# Design review: mutations in a minibinder against a Bacillales N-acetyltransferase

The binder covers a surface of this Bacillales N-acetyltransferase formed largely by strands and nearby loops, where aromatic side chains lie among charged and polar ones. The 68-residue minibinder meets it mainly through helix 1, helix 3 and a C-terminal tail.

Target sequence: MTDIVREATIQDLEQVWQLLKTRGATDSKELAEERILKVIASDDHYLLIAEYEDTIAGYAWAQNYGPHLRSGQMLFRFHDLFVYEQYRHKGIAASLLNSIIHWAKQSGASWLQWNANPTSSSFYYKLGYKSSPEEEEGFPFFELDFTADNK

Starting binder: SLSPKLDKLIWIAAQDAPDDKEITDLRAQLAHLVETRGLGEEHPKTKAVVKELIKAMNYWHGERSADV

Predicted structure:
């Protein structure tokens, strides 16, 4: 196996900027790098990069929104999953997603939530995830409930 | 009051899409039904607005989700 999934560090700053730029970042490099550094430093964010044959191939980003004040439920959201086009269909996105799920469980998540669109939904369905039955076709909402897994 | 899941989804949408008019209008309608008129989550008017708000939030986030 030639891919590695790991947390981004300060040394990855330029490469993470290139991923965001390619995906479609909307503001300056300087402002984006400030946000990247804050995300890397935060215990409530999880920013992963994937390497394929010693080259940066993709990233994922998730966030712990912490306990809901009234219920105590630990709500996590999986924000971003991106793989450079030339590195797609090699299992990299699945590896990134699996690491996000592991991190959420390890961090005490009650729920992990994310959204998809008509282009990305098939990726999640092929991995065996099911959307909410009330979701509008093409724009599914996905969730994992870890309280049931913890018994 | 709203379920914890819906509260969190609305809070996330407020952070991500503060200027989306459909989401903002539906949040205002929901707040009016629940807070001003006292119509709980079981009331048909409240259920209808919740359903439309969830659809709008999922569409907004889905249109902007990264692809692989």
């Amino acid at each position: 196996m030639t891919d590695i999934v790991r947390e981004a560090t300060i040394q990855d700053l330029e490469q993470v900027w290139q991923l965001l730029k390619t995906r479609g970042a909307t503001d300056s490099k300087e402002l984006a790098e400030e946000r990247i550094l804050k995300v890397i430093a935060s215990d409530d964010h999880y920013l992963l990069i994937a390497e394929y044959e010693d080259t940066i191939a993709g990233y994922a980003w998730a966030q712990n929104y912490g306990p809901h004040l009234r219920s105590g439920q630990m709500l996590f959201r999986f924000h971003d999953l991106f793989v450079y086009e030339q590195y797609r269909h090699k299992g990299i996105a699945a590896s990134l997603l699996n690491s996000i799920i592991h991190w959420a469980k390890q961090s005490g998540a009650s729920w992990l939530q994310w959204n998809a669109n008509p282009t990305s939904s098939s990726f999640y369905y092929k991995l065996g995830y099911k959307s909410s039955p009330e979701e509008e076709e093409g724009f599914p909402f996905f969730e994992l409930d870890f309280t049931a897994d913890n018994k | 009051s709203l379920s914890p899941k819906l509260d969190k989804l609305i809070w996330i949408a407020a952070q991500d899409a503060p200027d989306d008019k459909e989401i903002t209008d539906l949040r205002a309608q929901l707040a009016h039904l629940v807070e001003t008129r006292g119509l709980g989550e079981e009331h048909p008017k409240t259920k209808a607005v919740v359903k439309e708000l969830i659809k709008a939030m999922n569409y907004w986030h889905g249109e902007r989700s990264a692809d692989v």

All structures and binding effects here are computed predictions, not laboratory measurements. Each variant is compared with the parent sequence, the best design up to that point.

## Y59L

Carrying Y59L, the binder is predicted to bind less well than the parent sequence. Tyr59, on helix 3, rests against target Phe139, whereas the leucine variant has no reliable placement. Leucine may be too short to keep that contact.

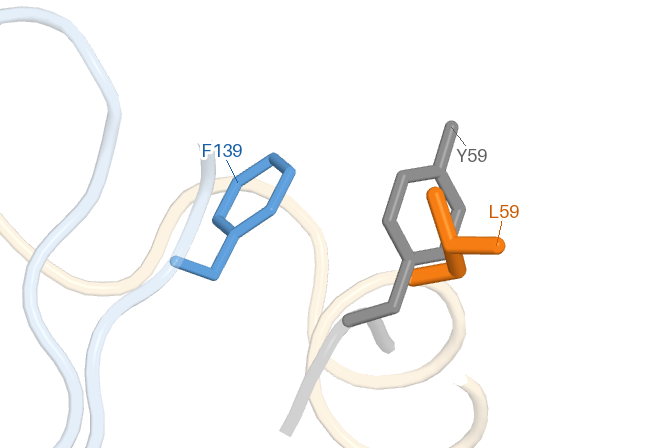
Y59L beside target Phe139, with the old side chain gray, the new one orange and the target residue blue. Throughout, dashed lines are the polar contacts of just the one model drawn; the text goes by what most predictions agree on, which may be fewer bonds.

## L2H and N58Y

The L2H/N58Y variant loses predicted affinity. In the parent, the Leu2 backbone hydrogen-bonds to target Arg70, and Asn58 on helix 3 to target Asn115. Tyrosine may be too bulky for that polar contact, but the variant's pose is uncertain and either mutation could be responsible.

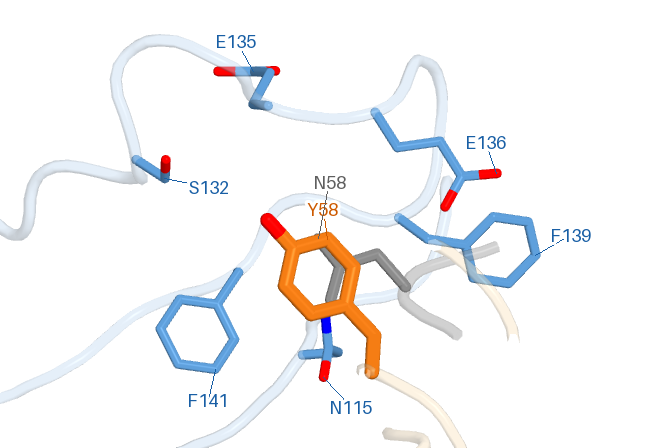
N58Y with target Asn115, Glu135, Phe139 and Phe141.

## G62H and D67Q

When G62H and D67Q are applied, modelled binding weakens. Both original residues hydrogen-bond to target Asn117, Gly62 through its backbone on helix 3 and Asp67 from the tail. Larger side chains may crowd this spot, though the variant cannot be placed well enough to tell.

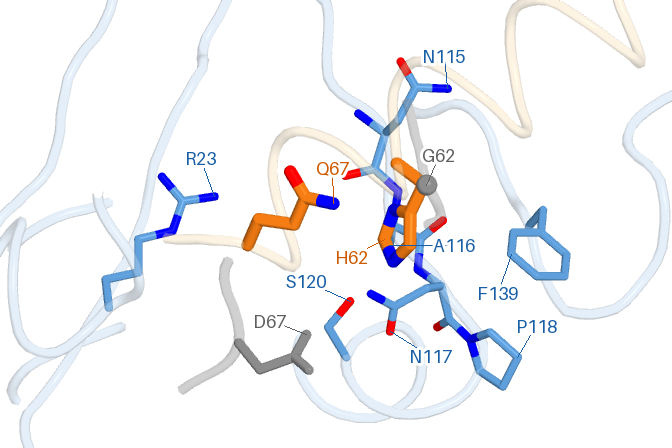
G62H and D67Q laid onto the parent pose near target Asn115, Asn117 and Ser120.

## N58H

N58H probably impairs binding, according to the prediction, and leaves no dependable pose. With this position changed alone, the result suggests that asparagine's hydrogen bond to target Asn115 needs a geometry that a ring reproduces poorly.

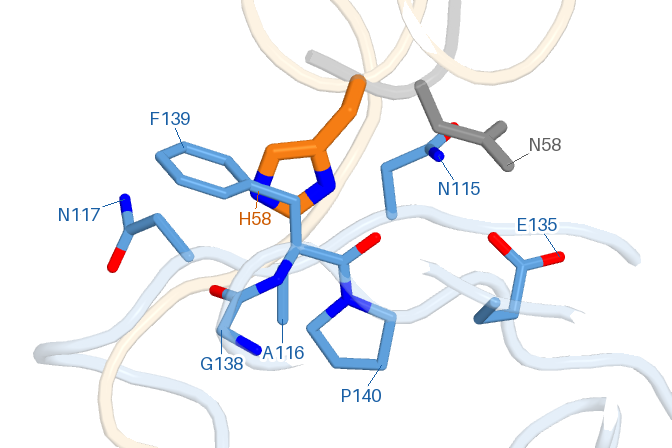
N58H laid onto the parent pose near target Asn115, Glu135 and Phe139.

## D7G

With D7G, the binder is expected to bind more weakly, and its position becomes uncertain. Asp7 lies against target His68 and forms a salt bridge with target Arg70. Glycine offers neither interaction and may also loosen helix 1.

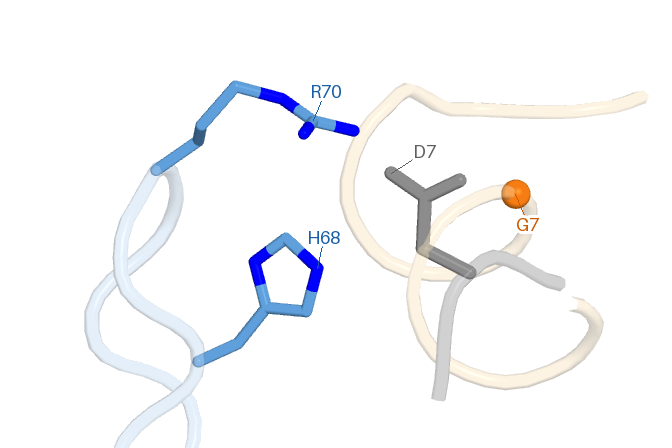
D7G laid onto the parent pose beside target His68 and Arg70.

## E63D and A66R

The E63D/A66R variant loses computed affinity. Glu63 on helix 3 only grazes target Phe139, while Ala66 in the tail nestles against target Arg23, Leu81 and Phe82. A new arginine near Arg23 could be repelled, but no clear pose emerges and the two effects cannot be separated.

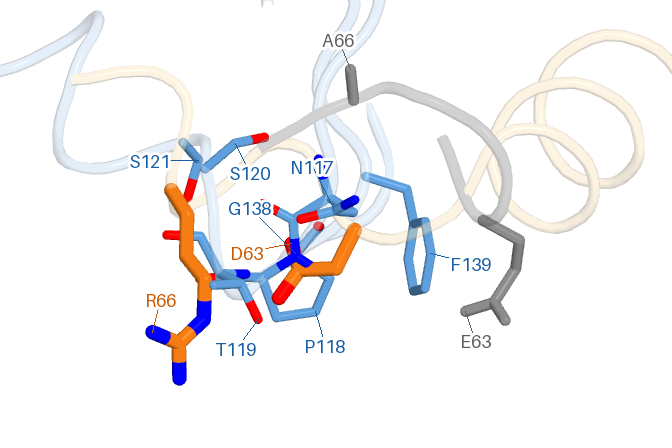
E63D and A66R laid onto the parent pose near target Asn117, Ser120 and Phe139.

## V68Y

With V68Y in place, the predicted hold on the target weakens. The binder's terminal valine sits against target Leu81, Ala93 and Phe123. The variant finds no convincing fit, perhaps because tyrosine is too large for this hydrophobic patch.

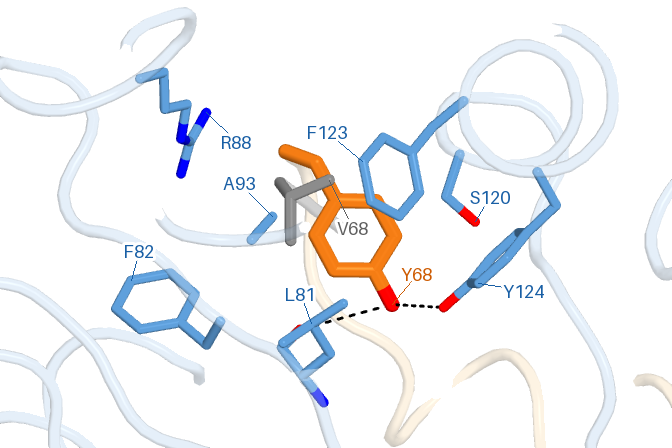
V68Y among target Leu81, Phe82, Ala93 and Phe123.

## D7E and Y59R

D7E and Y59R together improve predicted binding. Glu7 keeps the salt bridge to target Arg70 and hydrogen-bonds to target His68, where aspartate only packed, plausibly because it reaches farther. Arg59 lies on target Phe139 as tyrosine did, and a cation suits an aromatic face. Binder Leu9 loses its contact with target Phe141. Neither mutation can be credited alone, and both enter the parent sequence.

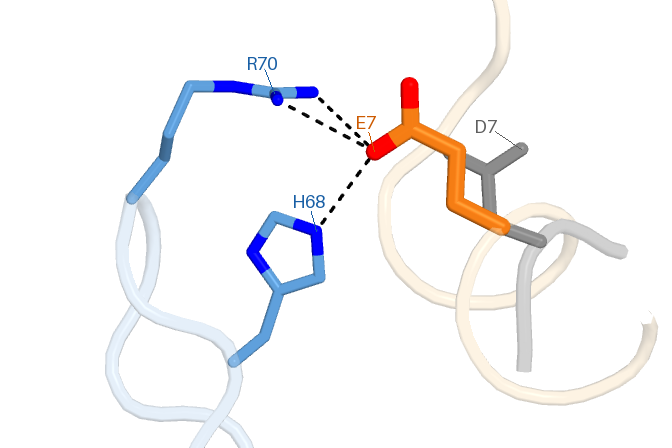
D7E beside target His68 and Arg70.

## D67N

Carrying D67N, the binder is predicted to bind far less well. In this parent, Asp67 hydrogen-bonds to target Thr119. Asparagine has a similar shape, so the lost charge may matter in this tail arrangement, but there is no trustworthy pose to confirm it.

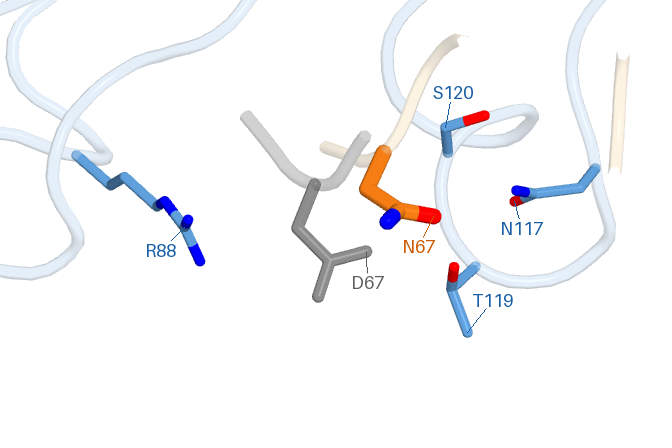
D67N laid onto the parent pose near target Arg88, Asn117 and Thr119.

## I12T and R59K

The I12T/R59K variant suffers a large loss of predicted affinity. Ile12 on helix 1 contacts target Tyr65, Leu75 and Arg77, and Arg59 covers target Phe139. Threonine offers less hydrophobic surface, and lysine lacks arginine's flat head group. Either could contribute, and the variant's placement is unresolved.

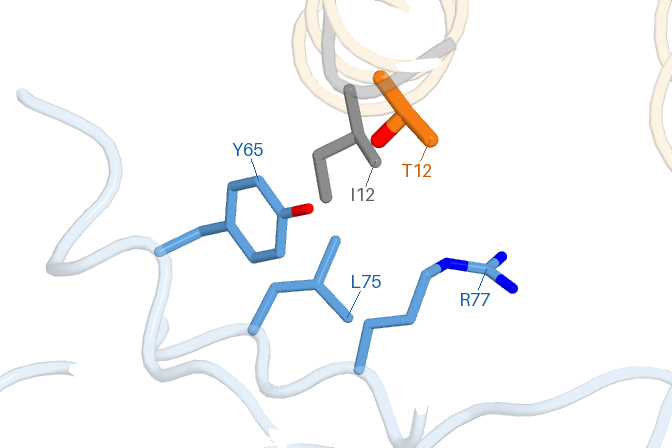
I12T laid onto the parent pose against target Tyr65, Leu75 and Arg77.

## L9R

When L9R is applied, binding is expected to strengthen. Leu9 on helix 1 only brushes target Leu75, Arg77 and Gln113. Arginine reaches target Trp111 and Phe141 and forms a salt bridge with Glu135, so its length and charge both appear useful.

Elsewhere, binder Lys8 gains contact with target His68 and binder Asn58 a hydrogen bond to Glu135, while Gly62 loses its backbone bond to target Asn117. L9R joins the parent sequence.

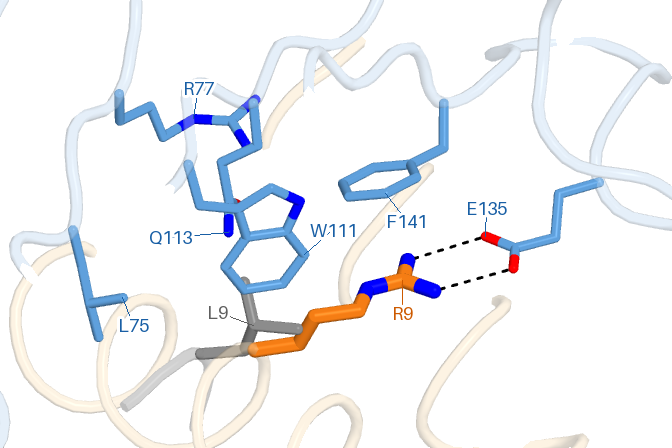
L9R among target Trp111, Glu135 and Phe141.

## S65D

S65D probably makes little difference to modelled binding. Ser65, at the end of helix 3, hydrogen-bonds to target Arg23 and Asn117, whereas aspartate bonds to target Asn117 and Ser120. The tail also gives up contacts with target Leu81 and Ser120, so gains and losses may cancel. The parent keeps serine.

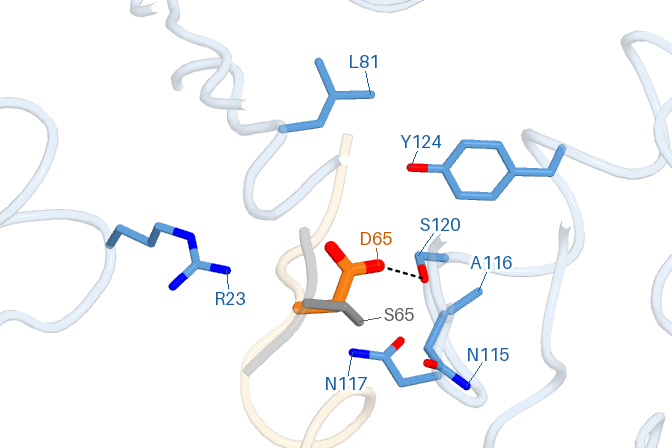
S65D near target Arg23, Asn117 and Ser120.

## H61Y and D67N

Carrying H61Y and D67N, the binder is about unchanged in predicted binding. On helix 3, Tyr61 preserves histidine's packing against target Arg77 and Asn115, though not its hydrogen bond to Arg77. Asp67 in this parent pairs its backbone with target Leu81 and Val83 and touches Phe82; Asn67 instead bonds to target Thr119, and neighbouring binder residues shed contacts.

The earlier cost of D67N thus seems to depend on context, perhaps the rearranged tail or the accompanying tyrosine. Neither mutation is kept.

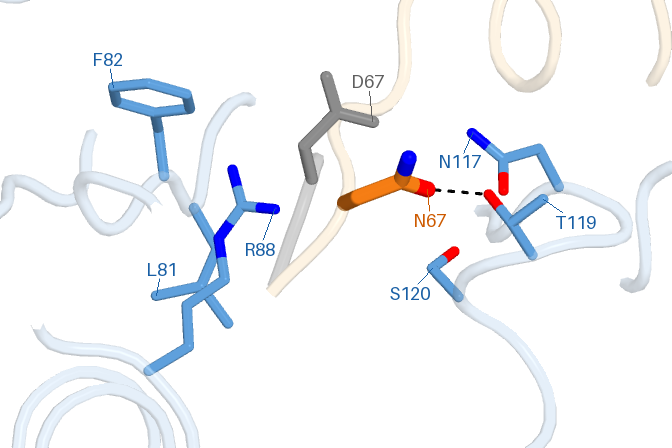
D67N near target Leu81, Phe82 and Thr119.

## K5A

The K5A variant loses predicted affinity. Lys5 on helix 1 lies against target Trp111 and forms salt bridges with target Glu143 and Asp145. Alanine, short and uncharged, makes no lasting contact. New hydrogen bonds from binder Gly62 and Ser65 apparently do not compensate.

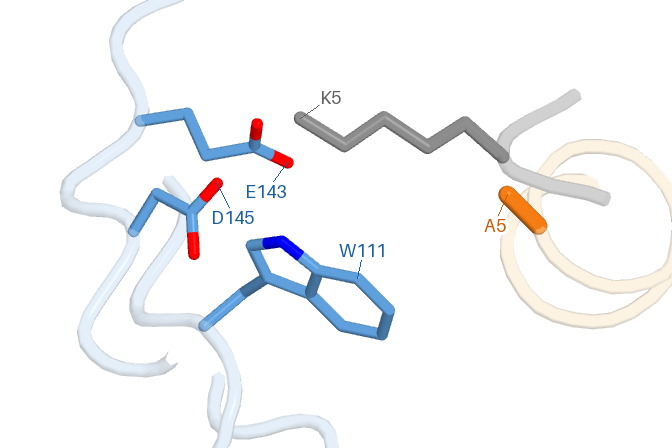
K5A beside target Trp111, Glu143 and Asp145.

## A66I

With A66I applied, computed binding stays about the same. Ala66 touches target Leu81 and bonds through its backbone to target Asn117, while isoleucine leans on target Asp80 and Leu81. The tail seems to accept the bulk without benefit, and alanine stays.

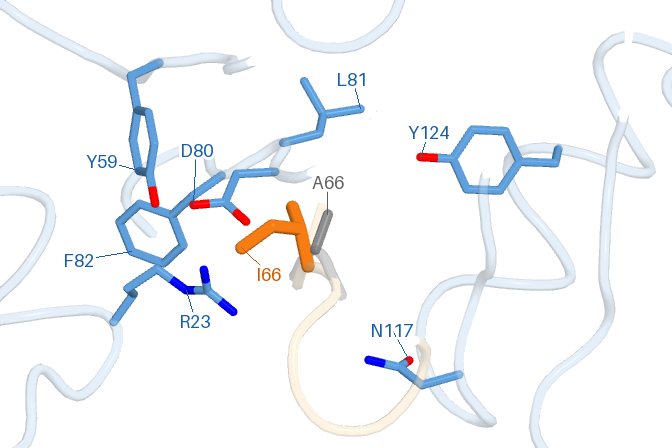
A66I near target Arg23, Asp80, Leu81 and Asn117.

## I54K

I54K is predicted to improve binding. Both isoleucine and lysine pack against target Glu135 from helix 3. A positive charge plausibly suits this acidic neighbour, but no salt bridge appears and the tail loses contacts with target Leu81 and Ala93, so the contacts alone do not explain the gain. I54K is carried forward.

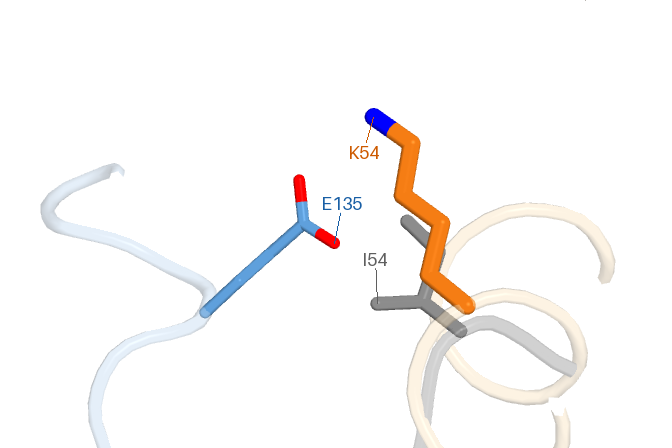
I54K beside target Glu135.

## G62Y

Carrying G62Y, the binder is greatly impaired in predicted binding and has no credible pose. Gly62 makes only glancing contact with target Asn115, Ala116, Asn117 and Phe139. Helix 3 may pass too close to them to admit a ring, consistent with the earlier variant containing G62H.

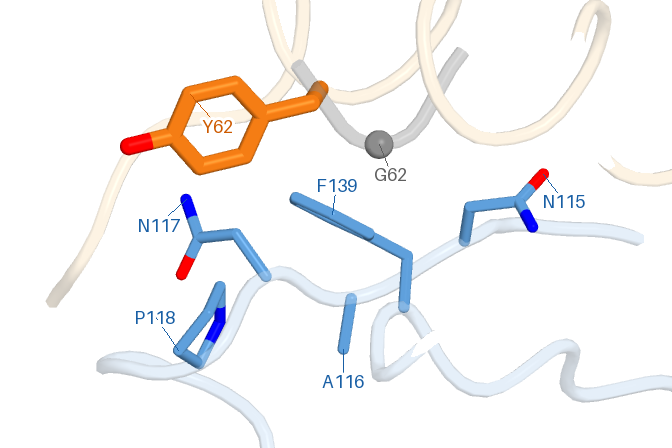
G62Y laid onto the parent pose near target Asn115, Asn117 and Phe139.

## D7E, L9R, I54K and Y59R combined

The best design overall: SLSPKLEKRIWIAAQDAPDDKEITDLRAQLAHLVETRGLGEEHPKTKAVVKELKKAMNRWHGERSADV

With these four mutations, it is predicted to bind far better than the starting binder, and its interface is modelled with confidence.

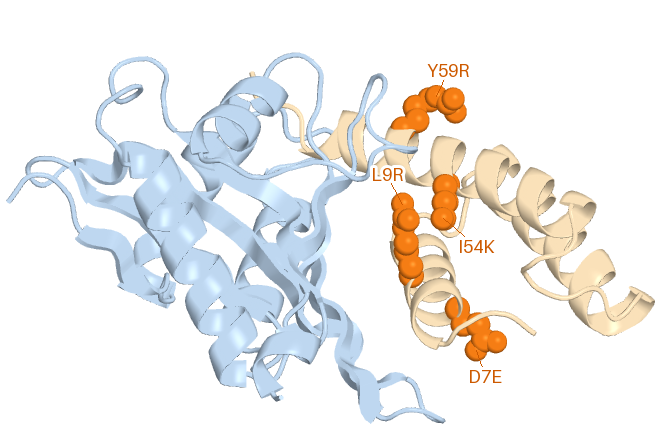
The final complex, with the target pale blue, the binder pale orange and the side chains changed by D7E, L9R, I54K and Y59R as orange spheres.

## What this target wants from a binder

On binder helix 1, the predictions favor long, positive side chains at positions 5 and 9, which meet target Trp111 and Phe141 and pair with Glu143 and Glu135. They also favor an acid at position 7, facing target His68 and Arg70. Binder Lys8, Trp11, Ile12 and Asp16 gather around target Tyr65, though none is tested alone.

On helix 3, the favored arrangement has Lys54 near target Glu135, Asn58 bridging target Asn115 and Glu135, a long side chain such as Arg59 on target Phe139, and glycine at position 62.

The predictions argue against rings at binder positions 58, 62 and 68, leucine at 59, and stripping the charged side chains from 5 or 7. Positions 61, 65 and 66 appear more tolerant. Asp67 is safer kept, since the computed cost of replacing it varies sharply with the rest of the sequence.